Reading a nanobody interface against a bacterial acyl-CoA thioesterase

The starting design is a 119-residue nanobody, a single antibody domain with three binding loops called CDR1, CDR2 and CDR3. Its target is an acyl-CoA thioesterase from an Acidimicrobiia bacterium, or possibly one domain of that protein. At the outset, the model cannot place the nanobody on the target with any confidence. All structures and binding effects described here come from computation, not from measurement.

Target sequence: MTNTAPPDPHRTEIKVRFYELDPYDHLNHTIYVAYFETARIEFLESVGFGLGRLNEMGFRIVVSQIEVDFMAPVIHGDRVVVETAVVENRRASSRWHQRMYRDGEMVAELRLRAAITDVAGKPARFPEELRIALES

Starting nanobody: QVQLVESGGGLVQAGGSLRLSCAASGIIFSIIGMGWYRQAPGKERELVAGISFGTGRTYYADSVKGRFTISRDNAKNTVYLQMNSLKPEDTAVYYCAAVVLRGYILEYWGQGTQVTVSS

Computed backbone of the complex, before any changes:
């Protein structure tokens, strides 16, 4: 299903590496999920809130729900682009939508809900500056 | 954090052999693969040989098949590149790379080791 893309989502390009394939020479399904997470981390870094900074502030972003659709296989040498957008931003949670493309064809799609905790794992609220940054 | 240290580069005449080593250290339990890349002056870095830690499968670029062999010492988290029948076009800086999976992908690189093949 094709939806209107956000006006300028964050894009992360990844070249598929040989050692990321399953025995059938297709990208391992767990690695699709890792590519999506890599892209979320790059988005956070791009808005000034990389994992190191969040840890210094005493916070951890955690995934509370994840749904992934796998639509096409991906092979060694493919270049994929992961588009990342925050589509809902609340005080204690956020919802993210990510799409993975190869040559303009969607090969996977992810929706997730993120929450935030302190470093001890207790529920917290997003710091206001982080909430504002997520809307960029 | 993973650190990679390459060794074994140098100057060799065409037809000769070299063996490169790459030792991984630090927090290494999540390495899913390692490989050797090379970069000649003015060219893009290219994967020459790779080994998957999960499957044990190996990869070779067409230009080195039959001449280069990648191997792994599982006990030491070390990979080797045996380079035989070397040609002047194999001249490049050779880089070791490791890919770590910790929920997300991290890629680590060594500082590189020069290989020069004279005619």
């Amino acid at each position: 299903m094709t939806n209107t893309a956000p006006p300028d989502p964050h894009r992360t390009e990844i070249k598929v590496r040989f050692y990321e394939l399953d025995p059938y020479d297709h990208l391992n399904h767990t690695i699709y999920v890792a590519y999506f997470e890599t892209a979320r981390i790059e988005f956070l870094e791009s808005v000034g809130f990389g994992l190191g900074r969040l840890n210094e502030m005493g916070f951890r972003i955690v995934v509370s729900q994840i749904e992934v659709d796998f639509m096409a296989p991906v092979i060694h040498g493919d270049r994929v682009v992961v588009e990342t957008a925050v589509v809902e931003n609340r005080r204690a949670s956020s919802r993210w939508h990510q799409r993975m493309y190869r040559d303009g064809e969607m090969v996977a799609e992810l929706r997730l809900r993120a929450a935030i905790t302190d470093v001890a794992g207790k529920p917290a609220r997003f710091p206001e500056e982080l909430r504002i940054a997520l809307e960029s | 954090q993973v650190q990679l240290v390459e060794s074994g580069g140098g100057l060799v005449q065409a037809g000769g052999s070299l063996r490169l080593s790459c030792a991984a250290s630090g927090i290494i339990f999540s390495i899913i693969g390692m490989g050797w890349y090379r970069q000649a002056p003015g060219k893009e870095r290219e994967l020459v040989a790779g080994i998957s830690f999960g499957t044990g499968r190996t990869y070779y670029a067409d230009s080195v098949k039959g001449r280069f062999t990648i191997s792994r010492d599982n006990a030491k988290n070390t990979v080797y590149l045996q380079m035989n029948s070397l040609k002047p076009e194999d001249t490049a800086v050779y880089y070791c790379a490791a890919v770590v999976l910790r929920g997300y992908i991290l890629e680590y690189w060594g500082q590189g080791t020069q290989v020069t093949v004279s005619s």

Residues are numbered sequentially along each chain, without an antibody numbering scheme. Every swap is made in the binder, and each trial is compared with the parent, meaning the best design up to that point.

Trial 1 is V99I, which lengthens a branched, nonpolar side chain in CDR3 by one carbon. With the parent's position uncertain, V99 has no known partners. The swap is a predicted loss. The variant has no dependable placement either, so there are no contacts to explain the result, and the starting design remains the parent.

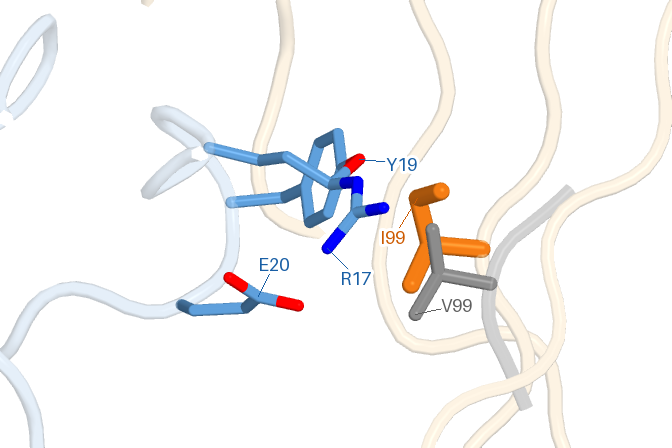
The V99I swap near target R17, Y19 and E20, with the old side chain in gray, the new one in orange and target residues in blue. Throughout, dashed lines are the polar contacts of just the one model drawn; the description keeps to bonds found in a majority of the models.

Trial 2, Y104R, trades an aromatic ring in CDR3 for a long, positively charged side chain. What Y104 touches in the parent is likewise unknown. The variant ranks lower and is dropped. It too lacks a settled position. Perhaps the ring offers a packing surface that arginine cannot replace, but that is a guess from chemistry alone.

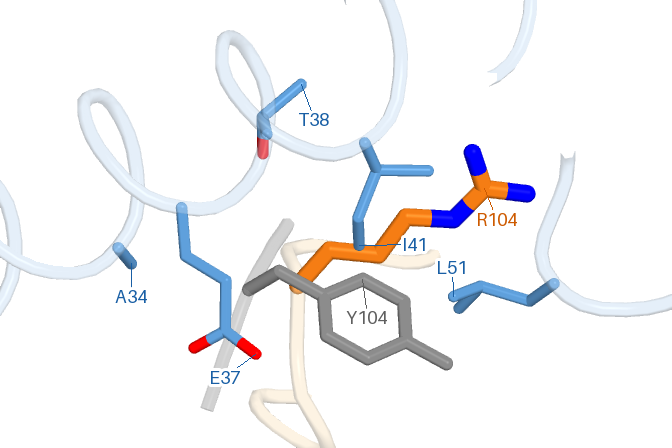
The Y104R swap beside target A34, E37, T38, I41 and L51.

Trial 3 turns to the base of CDR2 with G50S, adding a small polar side chain to a residue whose contacts cannot yet be assigned. By the model, this design is less likely to bind. Its placement stays uncertain and offers no explanation, and G50 is kept.

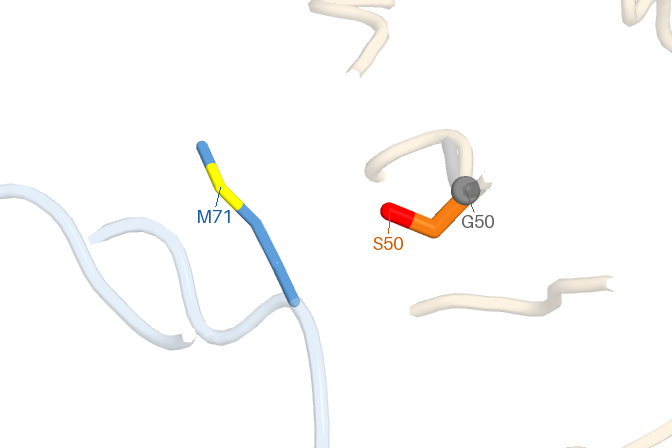
The G50S swap near target M71, with the old binder laid onto the new pose.

Trial 4 pairs G103S with Y104L, giving one CDR3 residue a side chain and making its neighbor aliphatic. Neither old residue has established partners. The pair underperforms in silico, again without a convincing docked arrangement. Either swap could be responsible, and both are discarded.

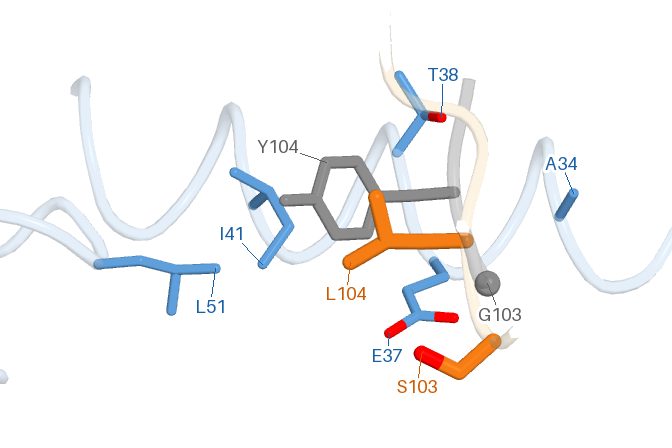
The Y104L and G103S swaps with target A34, E37, T38, I41 and L51.

Trial 5 combines G54D in CDR2 with R102L in CDR3, adding a negative charge and removing a positive one. As before, the old residues have no contacts that can be trusted. The result is a predicted gain, and this design becomes the parent. The nanobody now has a pose worth interpreting, against a target loop around F18 and Y19 and a helical stretch that includes I31, A34, Y35 and T38. Yet neither D54 nor L102 touches the target consistently. The benefit may be indirect, through loop shape or overall charge, and it cannot be assigned to one swap.

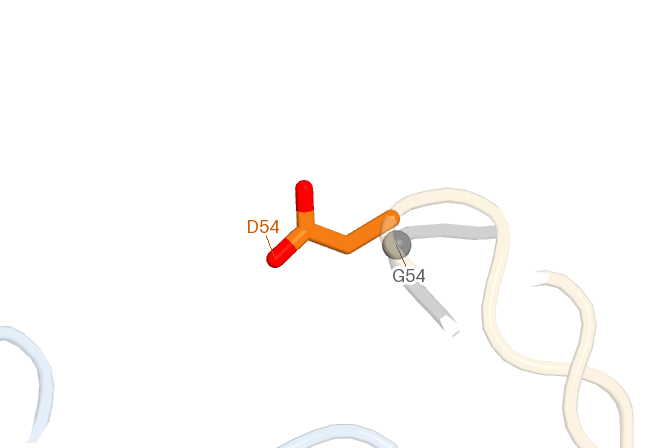
The G54D swap, with no target residue close enough to be drawn.

Trial 6 is I105W in CDR3. In the new parent, the I105 side chain rests against target I31, A34 and Y35, while its backbone forms a hydrogen bond with T38. The swap brings a large predicted loss and is rejected. The model no longer settles on a pose. Tryptophan's rigid double ring is probably too big for this spot on the helix, and pushing the loop away would also threaten the backbone hydrogen bond.

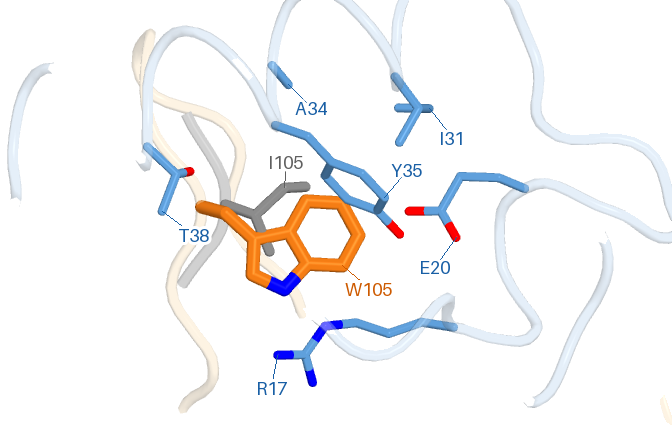
The I105W swap among target R17, E20, I31, A34, Y35 and T38.

Trial 7, Y59N, puts a short amide in place of a CDR2 tyrosine that lies against target F18 and H76. This variant ranks far lower, so Y59 stays. With asparagine, the docking becomes uncertain. Both partners carry aromatic rings, and a small polar group probably cannot cover them as the broad face of tyrosine does.

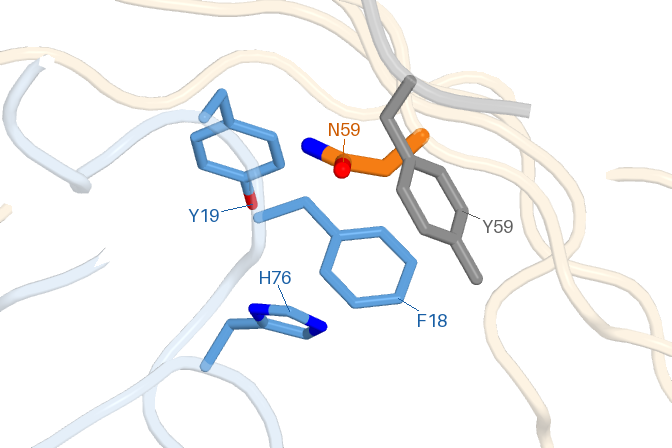
The Y59N swap near target F18, Y19 and H76.

Trial 8 is I105V, taking one carbon off the side chain that meets target I31, A34 and Y35. The variant ranks about level with the parent, which is retained. V105 keeps the contact with Y35 and the backbone hydrogen bond to T38, but no longer reaches I31 or A34. Elsewhere, target Y19 loses its hydrogen bond to the backbone of binder G35 and gains one to binder Y37. The position seems to tolerate a slightly smaller aliphatic residue, perhaps because the Y35 and T38 contacts survive.

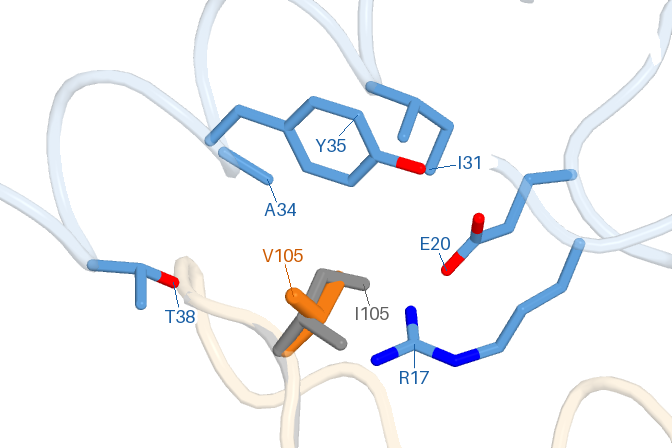
The I105V swap among target R17, E20, I31, A34, Y35 and T38.

Trial 9, G103I, places a branched side chain on a CDR3 glycine that only grazes target A34 and E37. The model finds this design much less likely to bind, and it is set aside. No reliable pose remains. There may be too little room beside the helix, or the loop may need a backbone turn that glycine makes easily and isoleucine does not.

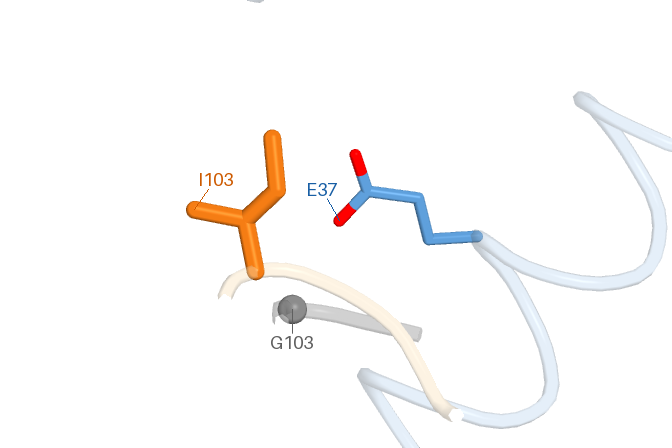
The G103I swap beside target E37.

Trial 10 makes G103S on its own, a far smaller addition at the same light contact with target A34 and E37. It underperforms by a wide margin in silico, and the parent is unchanged. The pose is lost here too. Since a small polar residue and a larger nonpolar one both do badly, the likely requirement is glycine itself, for its flexibility or its lack of a side chain. A residue can matter greatly while making little contact.

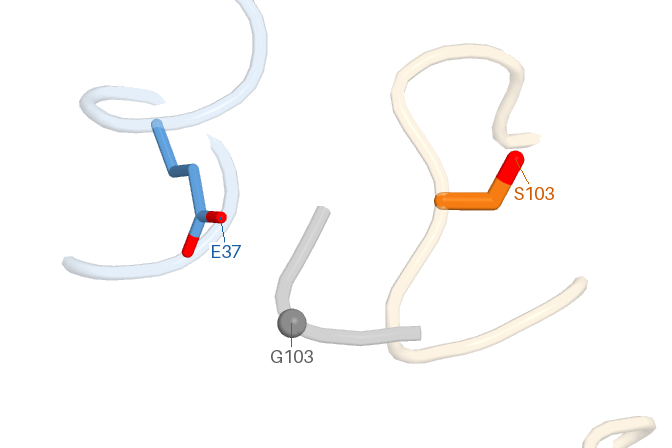
The G103S swap beside target E37, with the variant laid onto the earlier design's pose.

Trial 11 introduces two aromatic residues, M34W in CDR1 and L101Y in CDR3. Binder M34 just brushes target Y19, and L101 sits against target I31. Together the swaps give a large predicted loss, and neither is carried forward. The variant cannot be placed with confidence. Residue 34 usually points into a nanobody's core, where tryptophan could disturb the fold, while tyrosine could crowd target I31. This trial cannot separate those possibilities.

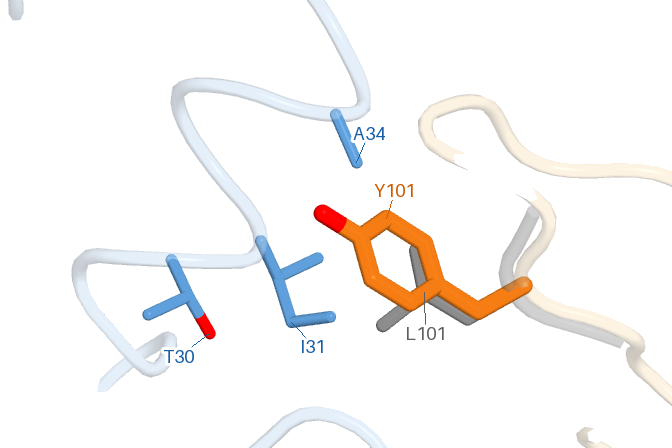
The L101Y swap near target T30, I31 and A34.

Trial 12, F29S, replaces a large nonpolar ring in CDR1 with a small polar group. F29 has no consistent contact with the target. The variant outperforms the parent in silico and takes its place. S29 makes no lasting contact either, so the interface does not account for the gain. A change in how CDR1 folds is one possibility.

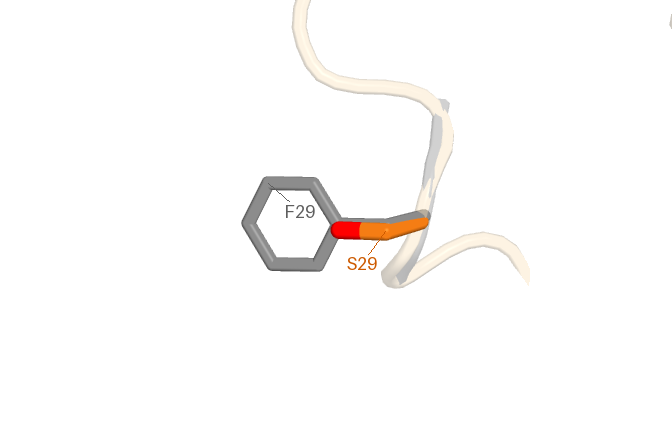
The F29S swap, with no target residue close enough to be drawn.

Trial 13 is I105L, which keeps the size of the side chain and moves its branch point. In the current parent, I105 contacts target A34 and Y35 and keeps its backbone hydrogen bond to T38. The prediction is essentially unchanged, and isoleucine stays. Leucine preserves all of these interactions, and binder V99 picks up a contact with target R17. Taken with the valine and tryptophan results, this suggests that the site accepts a modest aliphatic side chain without much regard to its exact shape.

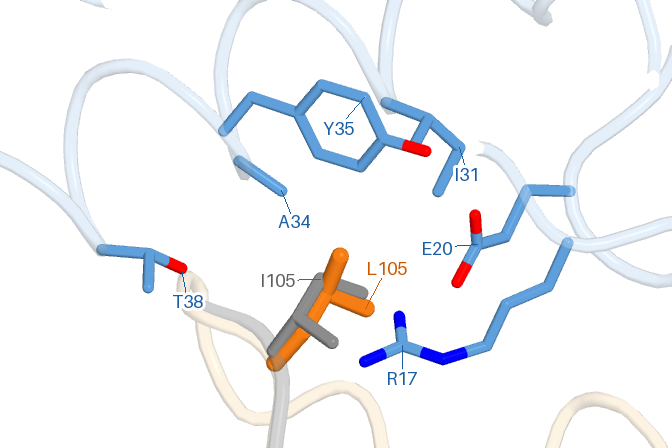
The I105L swap among target R17, E20, I31, A34, Y35 and T38.

Trial 14 combines Y59F with I105L. Y59 lies against target F18 and H76, while I105 meets A34 and Y35 and bonds to T38 through its backbone. This design ranks lower and is not kept. F59 and L105 retain the same partners, and binder V99 again reaches target R17. Because I105L alone makes little difference, suspicion falls on removing the hydroxyl of Y59. No hydrogen bond from that group to the target is seen, however, so the contacts leave its apparent value unexplained.

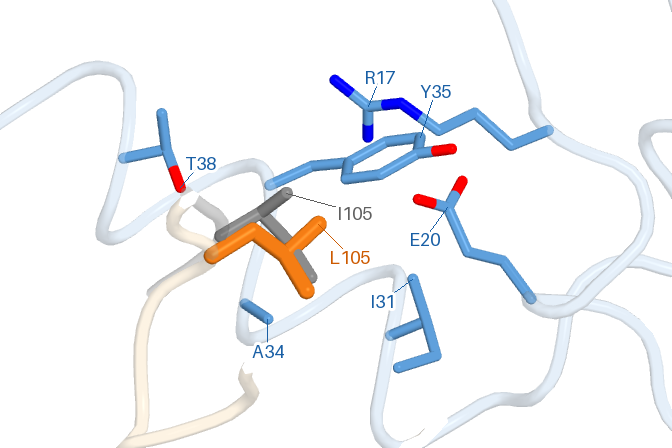
The I105L swap of this pair among target R17, E20, I31, A34, Y35 and T38.

Trial 15, S52M, exchanges a short polar residue in CDR2 for a longer, flexible, nonpolar one. S52 makes only glancing contact with target F18 and Y19. By the model, the variant is more likely to bind, and it becomes the parent. M52 packs against both rings and also reaches target L21. Methionine probably fills space that serine leaves open, bending to cover a hydrophobic patch on the target loop.

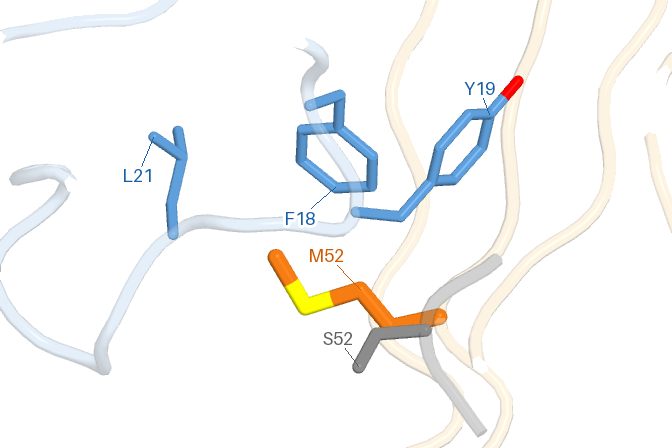
The S52M swap beside target F18, Y19 and L21.

Trial 16 is G33T, adding a small branched side chain to a CDR1 glycine that lightly touches target Y19. The variant ranks far below the parent and is dropped. Its placement is no longer reliable. Threonine may intrude on the space that the Y19 ring occupies, or it may alter the CDR1 backbone beside it.

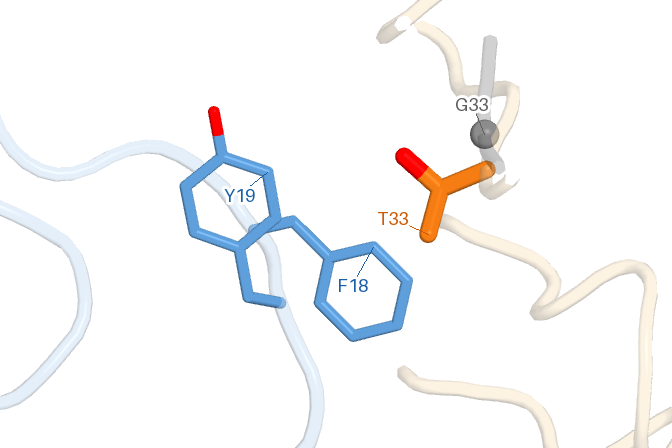
The G33T swap near target F18 and Y19.

The best design overall is the one from trial 15, which carries F29S, S52M, G54D and R102L. It ranks far higher than the starting design, although the model is only moderately confident in its interface.

Final nanobody: QVQLVESGGGLVQAGGSLRLSCAASGIISSIIGMGWYRQAPGKERELVAGIMFDTGRTYYADSVKGRFTISRDNAKNTVYLQMNSLKPEDTAVYYCAAVVLLGYILEYWGQGTQVTVSS

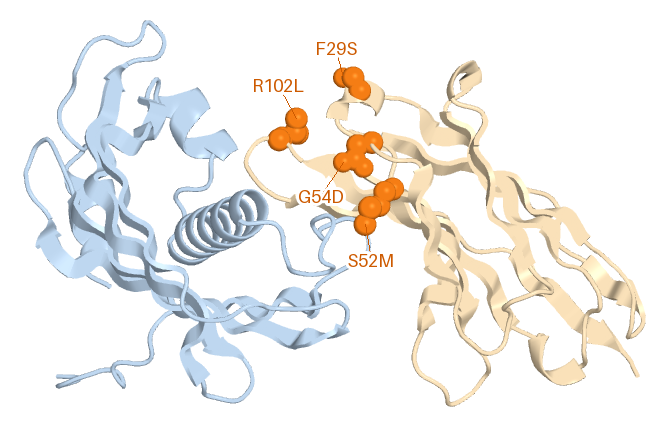
The whole final complex, with the target in pale blue, the binder in pale orange and the side chains that differ from the start as orange spheres.

The predictions favor a binder that covers two neighboring surfaces of this target. On the loop around target F18, Y19 and L21, they favor a flexible nonpolar residue such as binder M52, together with a tyrosine at 59 lying against target F18 and H76. Target Y19 also packs against binder V99 and forms a hydrogen bond with the backbone of G35. Salt bridges flank this patch, from binder R57 to target D25 and from binder E107 to target R17, and R57 also rests on F18. No trial tests those charged pairs.

On the helical surface, the predictions favor a modest aliphatic residue at binder 105, where isoleucine, leucine and valine fare about equally, each packing on target Y35 with a backbone hydrogen bond to T38. Binder L101 covers target I31, and Y104 lies across E37, T38 and I41, though the evidence for these two side chains is less direct. S29 and the D54 and L102 pair are worth keeping for their predicted benefit, despite having no stable contacts. The changes to avoid are tryptophan at 105, replacing the tyrosine at 59, the combination of M34W and L101Y, and side chains on G33 or G103, where a light contact does not appear to mean room to grow.